# Tuning an antibody against a Sphingobium NTF2 family protein

The target is a nuclear transport factor 2 (NTF2) family protein from Sphingobium. The site spans several strands and neighbouring loops, mixing acidic, basic and nonpolar side chains.

Target sequence: MSREESAVEAIRNLKGRYFRVIDTKCFDELHDMLTEDAYFDLDDIVDRGPDGSILAPAQLAELFPGNQPAVVRGRADMVAFITAALSPVISIHHGFTPEIEVEGDSAKAIWPMEDIFFERAPPHGRIRQAYGHYVDVYRREGGVWRIAGQSLSFLHQRWFGKEGQAK

Starting antibody Fv: VH: QVQLVQSGAEVKKPGSSVKVSCKASGYTFTSYFMHWVRQAPGQGLEWIGWIIPRSGTTEYNEKFKGKATITADESTNTAYMELSSLRSEDTAVYYCARDYGYSALAYWGQGTLVTVSS VL: DIQMTQSPSTLSASVGDRVTITCRSSQSSPLRRVNNNLEWYQQKPGKAPKLLIYKAKRLLSGVPARFSGSGSGTEFTLTISSLQPDDFATYYCFQEYLFKYTFGQGTKVEVK

A model of the two together, with the target as the first chain:
């Protein structure tokens, strides 16, 4: 197996592990998967008003007041953000066949994806489904591939009312 | 308020070295990339490289590998760029710049003129 | 090495004109062709560059709405819908891929 083929396999396993970890709420495992400077770019999924301020989602409006990019920077802040966002819900993230390019100790991937959120309290009403892409970057540090950045975009999303009814 | 204040102009002889400083304030220095960019007289902009101050991780434009060395000092919130084996073609204004959100350089130092002449 | 080529190198225009500047990558791969990590900078003589647009199309806060950006991967465009006196300057594109960065050579917009 060539060095490039080995890297592609490691990156596939890493992203799959990332989805399992966040969906099973094993958030402490995230630290080893991220570079120290890792980022989560959510600026493509926010709704902005005429003055450029974020209107939705509310968590991002609170974290990024005014007209600034919705980009969570740094491993610690990224873990904290994901933990806060996913702890109150049952989340299911699916990634599909990626496009991956490797250049030395760096790589980029595009992951088709979907996610589905349900309320954590019974009867577990559906909250949201979203469909789109992760655009990820990776670095190999000390022989280990880590996520150096993620950018999320949605082609479509649906919000549901109480008990999982479509809005 | 983000500010990047660079060291003053330098006049150097060919074959010597120079170390330009960039003192940062108004933000958490260790959390953002610091870039170095140069502009020779009458010429365009050239990217030299960046550093992540917390880890010391760097990346360079291939043209400047072995020529430029980028470092950072967390205790003084200062980034440095050292150029070795100076030649007349290294005469330029050198800028430090901080990213705004990943790759966007919204905050720039005032520039440091380095003149290499015999 | 990735080269970014801007065209035109120099552009003569009058106030009120629509100005279009393009920036092209010299190399391509499937993921490079869809990369949108590109910025546009304005620079006036004796001053540091000023960021106008990032992520190909996102206008920085405080930048006039007459500026717009478009494109992806191998070709990007900066448009000034109605040129103003303050817009006579040199413009640079700046592209990132896998943590490496490249400036275009610049486009000088000057009075006709």
């Amino acid at each position: 197996m060539s060095r490039e083929e080995s890297a592609v396999e490691a990156i596939r396993n890493l992203k799959g592990r990332y989805f399992r970890v966040i969906d099973t709420k094993c958030f402490d495992e995230l630290h080893d998967m991220l570079t120290e400077d890792a980022y989560f770019d959510l600026d493509d999924i926010v709704d902005r008003g005429p003055d450029g301020s974020i209107l939705a989602p509310a968590q991002l409006a609170e974290l990024f007041p005014g007209n600034q990019p919705a980009v969570v920077r740094g491993r610690a802040d990224m873990v904290a953000f994901i933990t806060a966002a996913l702890s109150p819900v049952i989340s299911i993230h699916h990634g599909f066949t990626p496009e991956i390019e490797v250049e030395g100790d760096s790589a980029k991937a595009i992951w088709p994806m979907e996610d589905i959120f349900f309320e954590r309290a019974p009867p577990h009403g559906r909250i949201r489904q979203a469909y789109g892409h992760y655009v990820d970057v990776y670095r190999r540090e000390g022989g280990v591939w880590r996520i150096a950045g993620q950018s999320l975009s949605f082609l479509h999303q649906r919000w549901f009312g109480k008990e999982g009814q479509a809005k | 308020q983000v500010q990047l204040v660079q060291s003053g102009a330098e006049v150097k002889k060919p074959g010597s070295s120079v170390k330009v400083s960039c003192k940062a304030s108004g933000y958490t220095f260790t959390s953002y990339f610091m870039h170095w960019v140069r502009q020779a007289p009458g010429q365009g902009l050239e990217w030299i490289g960046w550093i992540i101050p917390r880890s010391g991780t760097t990346e360079y434009n291939e043209k400047f590998k072995g020529k430029a060395t980028i470092t950072a000092d967390e205790s003084t919130n200062t980034a440095y760029m050292e150029l070795s084996s100076l030649r007349s073609e290294d005469t330029a204004v050198y800028y430090c710049a901080r990213d705004y959100g990943y790759s966007a350089l919204a905050y720039w130092g005032q520039g440091t003129l380095v003149t290499v002449s015999s | 090495d990735i080269q970014m080529t801007q065209s035109p190198s120099t552009l003569s225009a009058s106030v009120g004109d629509r100005v279009t500047i393009t920036c092209r990558s010299s190399q391509s791969s499937p993921l490079r062709r869809v990369n949108n990590n590109l910025e546009w900078y304005q620079q006036k003589p004796g001053k540091a560059p000023k960021l106008l647009i990032y992520k190909a199309k996102r206008l920085l806060s405080g930048v006039p709405a007459r500026f717009s950006g478009s494109g992806s991967g191998t070709e990007f465009t900066l448009t000034i819908s109605s040129l103003q006196p303050d817009d006579f300057a040199t413009y640079y594109c700046f592209q990132e891929y896998l943590f490496k960065y490249t400036f275009g050579q610049g486009t000088k917009v000057e009075v006709k």

Binder residues are marked HC (heavy chain) or LC (light chain) and numbered sequentially along each chain; unmarked residues are the target's. Every structure and effect here comes from computer modelling, not measurement. Each round tests mutations on the current lead, initially the starting Fv.

## Round 1: HC Ile52→Lys and LC Arg58→Leu

HC Ile52 packs on target Asp37, while LC Arg58 forms salt bridges with Asp43 and Asp44. What happens when one gains a charge and the other loses one?

Predicted binding is reduced. HC Lys52 pairs with Glu141, but LC Leu58 only grazes Asp43. The new salt bridge may not repay those lost.

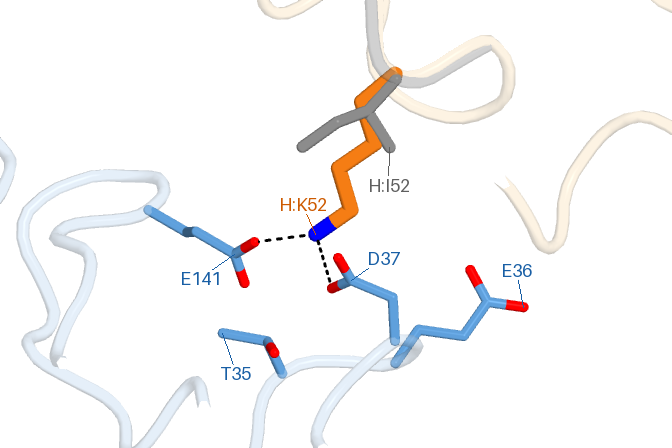
HC Ile52→Lys near target Asp37 and Glu141, with the old binder laid onto the new pose (old side chain gray, new orange, target blue). Each close-up shows one of several predicted models, with close polar atoms joined by dashes; the text counts only contacts that most of the models share.

## Round 2: LC Asn35→Tyr

LC Asn35 hydrogen-bonds to target Lys108. Can an aromatic ring take over?

The result is a large predicted loss, with no reliable binding arrangement. Tyrosine may be too bulky here.

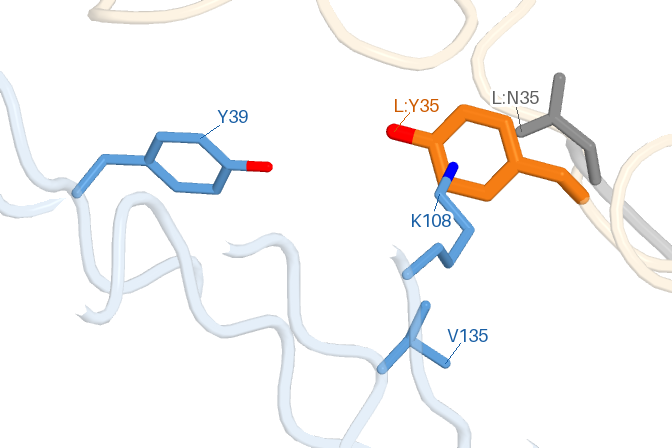
LC Asn35→Tyr near target Tyr39, Lys108 and Val135.

## Round 3: HC Tyr102→Trp and LC Tyr97→Arg

HC Tyr102 rests on target Tyr39; LC Tyr97 hydrogen-bonds to Glu101 and packs on Lys108. How does replacing both fare?

This variant is a much poorer predicted binder and cannot be docked convincingly. Tryptophan might crowd Tyr39, or arginine might repel Lys108.

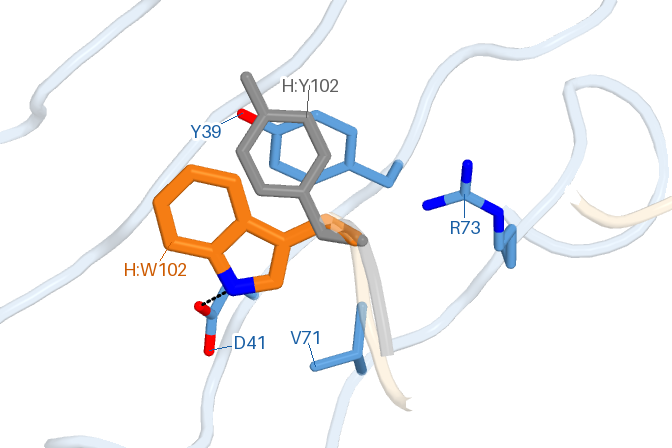
HC Tyr102→Trp near target Tyr39, Asp41, Val71 and Arg73.

## Round 4: LC Lys55→Thr and LC Phe99→Trp

LC Lys55 pairs with target Asp41, and LC Phe99 lies against Val137, Arg139 and Ala148. What follows from shrinking one and enlarging the other?

The pair is predicted to be severely damaging, and the pose becomes uncertain. A lost salt bridge or an oversized ring could be responsible.

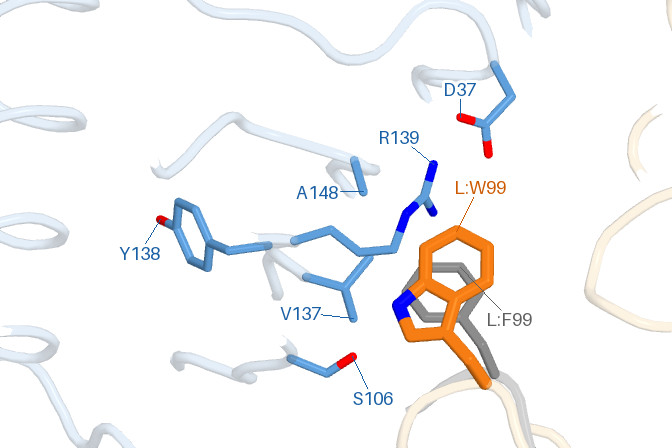
LC Phe99→Trp near target Val137, Arg139 and Ala148, laid onto the earlier design's pose.

## Round 5: HC Ile52→Leu and LC Asn35→Asp

HC Ile52 touches target Asp37, and LC Asn35 bonds to Lys108. Do close chemical relatives make a difference?

The variant is predicted to bind worse. HC Leu52 still packs on Asp37 and LC Asp35 makes a salt bridge with Lys108, so the contacts leave the loss unexplained.

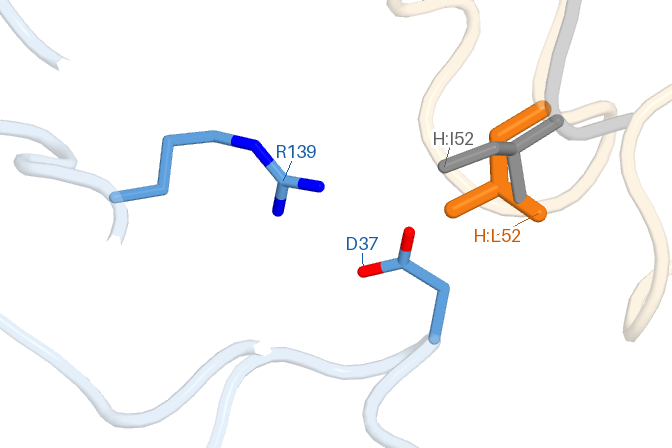
HC Ile52→Leu near target Asp37 and Arg139.

## Round 6: LC Tyr97→Asn and LC Leu98→Pro

LC Tyr97 contacts target Glu101 and Lys108; LC Leu98 covers Glu103, Ser106, Ala107 and Lys108. How do smaller residues do?

Predicted binding is sharply reduced, and no trustworthy pose emerges. Both mutations remove packing surface, and proline may distort the loop.

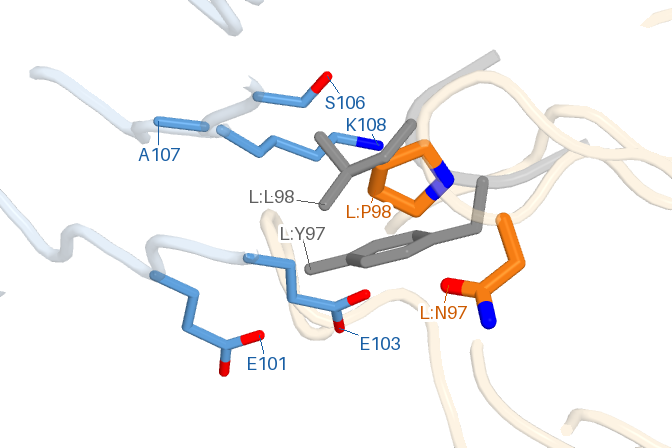
LC Tyr97→Asn and Leu98→Pro near target Glu101, Glu103 and Lys108, laid onto the earlier design's pose.

## Round 7: HC Arg54→Lys and HC Tyr102→Pro

HC Arg54 forms a salt bridge with target Glu36, and HC Tyr102 packs on Tyr39. What do lysine and proline bring?

They bring a predicted gain, and this variant becomes the current lead. HC Lys54 touches Glu36 without the salt bridge, HC Pro102 packs on Tyr39 and Asp41, and HC Ser31 gains a backbone hydrogen bond to Arg73. Proline may steady its loop in a shape that fits.

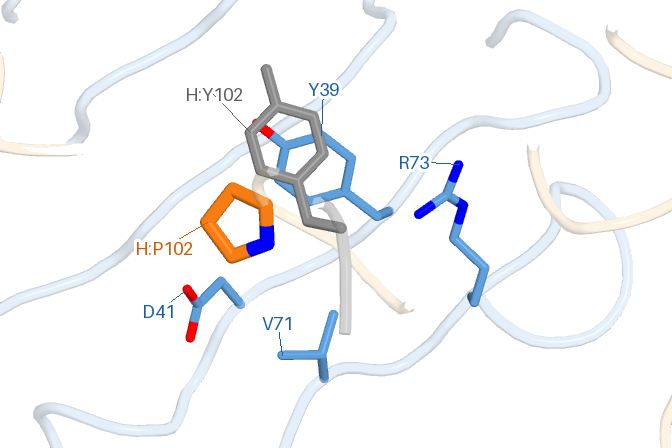
HC Tyr102→Pro near target Tyr39, Asp41, Val71 and Arg73.

## Round 8: HC Phe33→Tyr and LC Leu98→Asn

HC Phe33 packs on target Asp37, and LC Leu98 on the stretch around Ala107. Does added polarity suit them?

The design is predicted to bind far worse. HC Tyr33 scarcely reaches Asp37, and LC Asn98 trades its packing for a hydrogen bond to Glu103. Although polar contacts appear elsewhere, LC Leu31 and LC Arg32 lose their bonds to Glu101 and Glu103, suggesting a loosened grip on that strand.

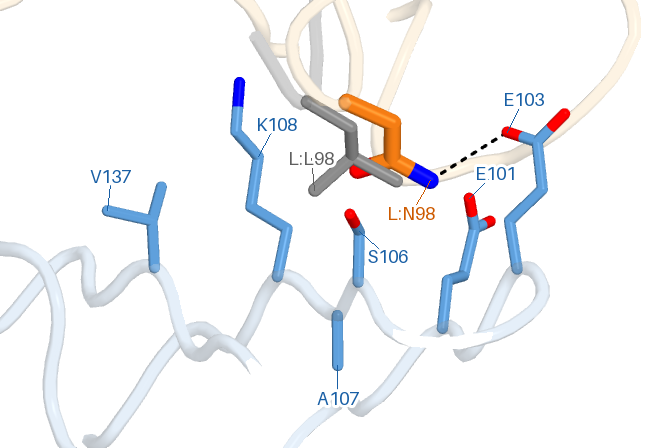
LC Leu98→Asn near target Glu103, Ser106, Ala107 and Lys108.

## Round 9: HC Ile52→Tyr

HC Ile52 packs on target Asp37. How does a larger, aromatic residue compare?

Tyrosine is predicted to be advantageous and joins the current lead. It packs on Glu36, Asp37 and Arg73, while HC Ser55 now meets Glu36. The ring's broader coverage probably outweighs the contacts that HC Ser31, HC Tyr32 and HC Lys54 give up.

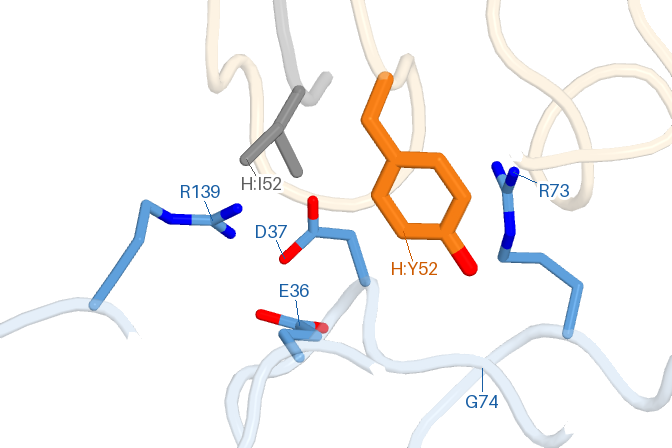
HC Ile52→Tyr near target Glu36, Asp37 and Arg73.

## Round 10: HC Lys54→His and HC Ser55→His

HC Lys54 now only brushes target Glu36, while HC Ser55 packs on it. What do two histidines do?

They cause a large predicted loss. Both pack on Glu36 and hydrogen-bond to it, so the contacts do not reveal why.

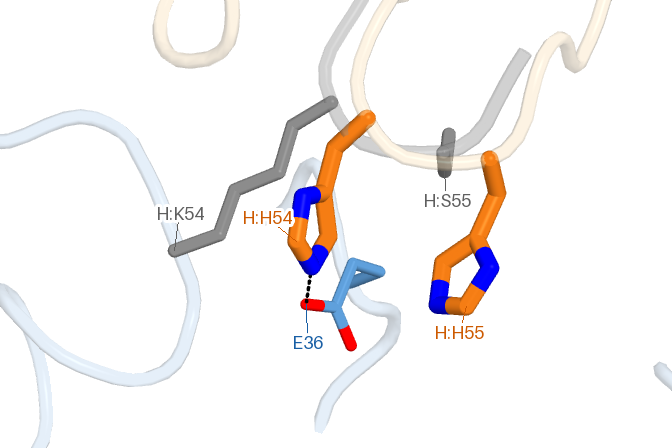
HC Lys54→His and Ser55→His near target Glu36.

## Round 11: LC Pro30→Lys and LC Ser61→Asn

LC Pro30 grazes target Glu101, and LC Ser61 hydrogen-bonds to Asn67. Do longer polar side chains matter?

This is a poorer predicted binder. LC Lys30 forms no salt bridge, and LC Asn61 repeats serine's contacts. Removing proline might loosen its loop, but the contacts show no cause.

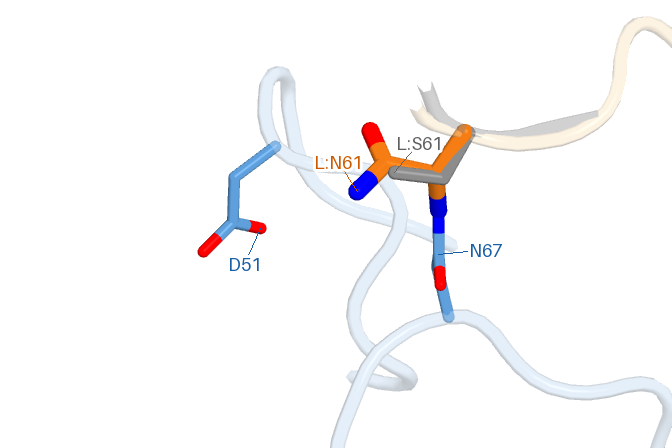
LC Ser61→Asn near target Asp51 and Asn67.

## Round 12: LC Tyr97→Lys and LC Phe99→Tyr

LC Tyr97 packs on target Lys108, and LC Phe99 on Tyr39, Val137 and Ala148. What comes of adding a charge and a hydroxyl?

Predicted binding is greatly reduced. LC Lys97 pairs with Glu103, and LC Tyr99 adds a hydrogen bond to the Ala148 backbone. However, LC Arg32 loses Glu103, LC Leu31 loses its bond to Glu101, and LC Arg58 nears the like-charged Arg48. The new bonds seem to come at the expense of established ones.

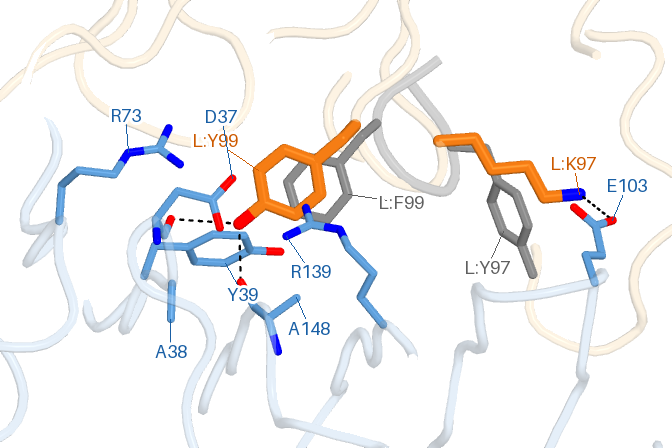
LC Tyr97→Lys and Phe99→Tyr near target Tyr39, Glu103 and Ala148.

## Round 13: HC Lys54→Arg

HC Lys54 has only slight contact with target Glu36. Does restoring arginine matter?

Predicted binding is essentially unchanged, so lysine stays. HC Arg54 skims Glu36 without rebuilding the salt bridge. This hints that proline supplied the gain in round 7.

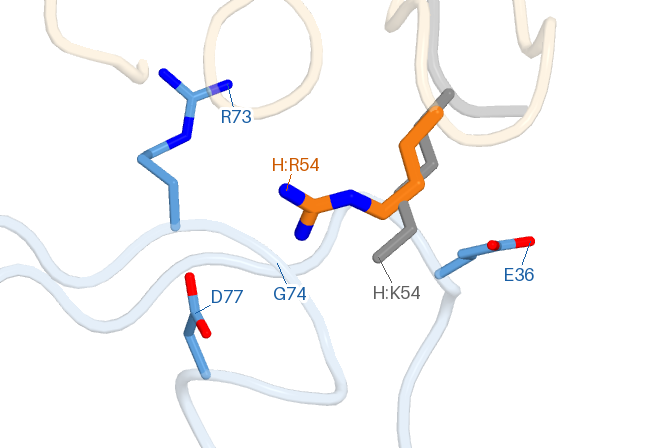
HC Lys54→Arg near target Glu36, Arg73, Gly74 and Asp77.

## Round 14: HC Gly101→Ser and LC Tyr97→Trp

HC Gly101 lightly touches target Val71 and Arg73, and LC Tyr97 packs on Lys108. How does enlarging both turn out?

The variant is a better predicted binder and becomes the current lead. LC Trp97 packs on Glu103 and Lys108 and hydrogen-bonds to Glu103, as suits a broad ring with an NH donor. HC Ser101 makes little contact, but the HC Tyr100 backbone now bonds to Arg73 and HC Pro102 reaches Val71. Either mutation could be responsible.

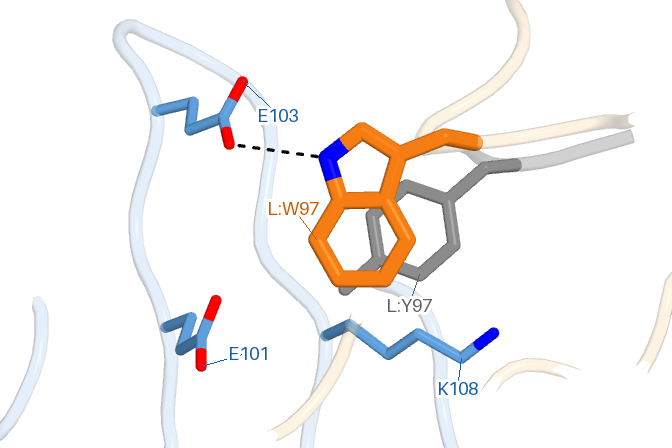
LC Tyr97→Trp near target Glu101, Glu103 and Lys108.

## Round 15: HC Ser31→Glu and HC Tyr100→Glu

HC Ser31 grazes target Arg73; HC Tyr100 packs on Pro69 and bonds to Arg73 through its backbone. How do acids fare near this arginine?

The pair is predicted to be damaging. HC Glu100 keeps the backbone bond but loses Pro69, while HC Glu31 sits near Asp77. Lost packing and repulsion are plausible causes.

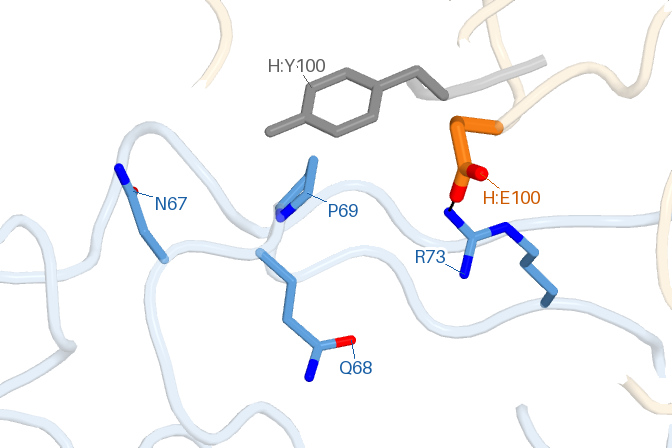
HC Tyr100→Glu near target Gln68, Pro69 and Arg73.

## Round 16: HC Tyr52→Phe and HC Lys54→Arg

HC Tyr52 packs on target Glu36 and Asp37, while HC Lys54 sits at the interface's edge. What do these conservative swaps do?

They are predicted to be tolerated, with no clear gain, and the current lead stays. HC Phe52 keeps the same packing and HC Arg54 remains peripheral, suggesting that the ring matters more than its hydroxyl.

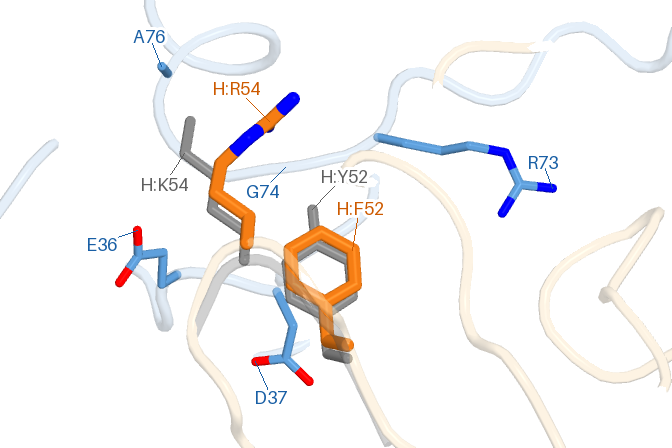
HC Tyr52→Phe and Lys54→Arg near target Glu36, Asp37 and Arg73.

## Round 17: HC Tyr52→Arg and LC Leu31→Ala

HC Tyr52 covers target Glu36 and Asp37. LC Leu31 packs on Glu99, Ile100, Glu101, Lys108 and Ile110, with a backbone bond to Glu101. What do arginine and alanine make of these spots?

A large predicted loss follows, with no dependable pose. Losing the ring, leucine's extensive packing, or both could explain it.

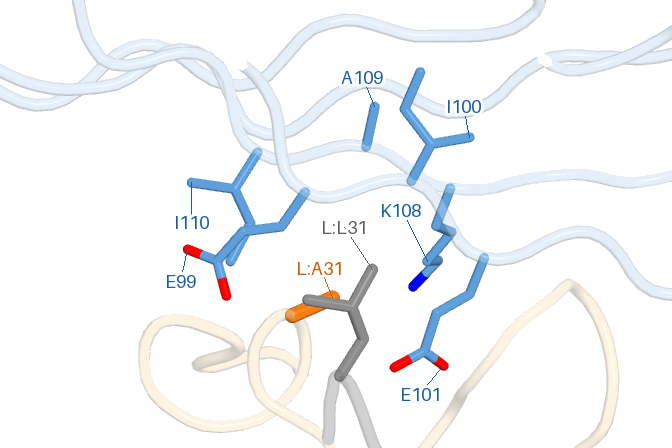
LC Leu31→Ala near target Glu99, Ile100, Glu101, Lys108 and Ile110.

## What this target wants

The best design, from round 14, carries HC Ile52→Tyr, HC Arg54→Lys, HC Gly101→Ser, HC Tyr102→Pro and LC Tyr97→Trp. It is predicted to bind far better than the start, with a confidently modelled interface.

Final sequence: VH: QVQLVQSGAEVKKPGSSVKVSCKASGYTFTSYFMHWVRQAPGQGLEWIGWIYPKSGTTEYNEKFKGKATITADESTNTAYMELSSLRSEDTAVYYCARDYSPSALAYWGQGTLVTVSS VL: DIQMTQSPSTLSASVGDRVTITCRSSQSSPLRRVNNNLEWYQQKPGKAPKLLIYKAKRLLSGVPARFSGSGSGTEFTLTISSLQPDDFATYYCFQEWLFKYTFGQGTKVEVK

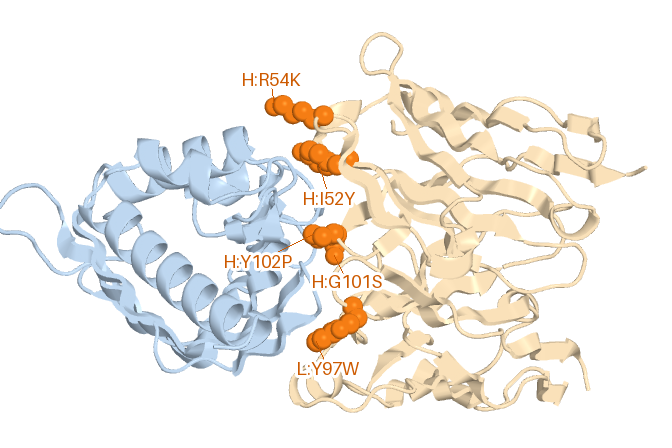
The final complex, with the target pale blue, the binder pale orange and mutated side chains as orange spheres.

The predictions favor an aromatic ring at HC 52 over target Glu36 and Asp37, the only gain traced to a single mutation. They also favor compact HC Pro102 against Tyr39 and Val71, and a large aromatic at LC 97 against Glu103 and Lys108. HC 54 accepts lysine or arginine.

They support keeping the nonpolar packing of LC Leu31, LC Leu98, LC Phe99 and HC Tyr100, though each was changed only alongside another position. The modelled interface also relies on salt bridges: LC Arg32 with Glu103, LC Lys55 and LC Arg58 with the Asp41, Asp43 and Asp44 patch, and HC Asp99 with Arg73.

The predictions disfavor tyrosine at LC 35 and paired histidines at HC 54 and 55. They also caution against acids near Asp77 and against trading close packing for an extra hydrogen bond or salt bridge.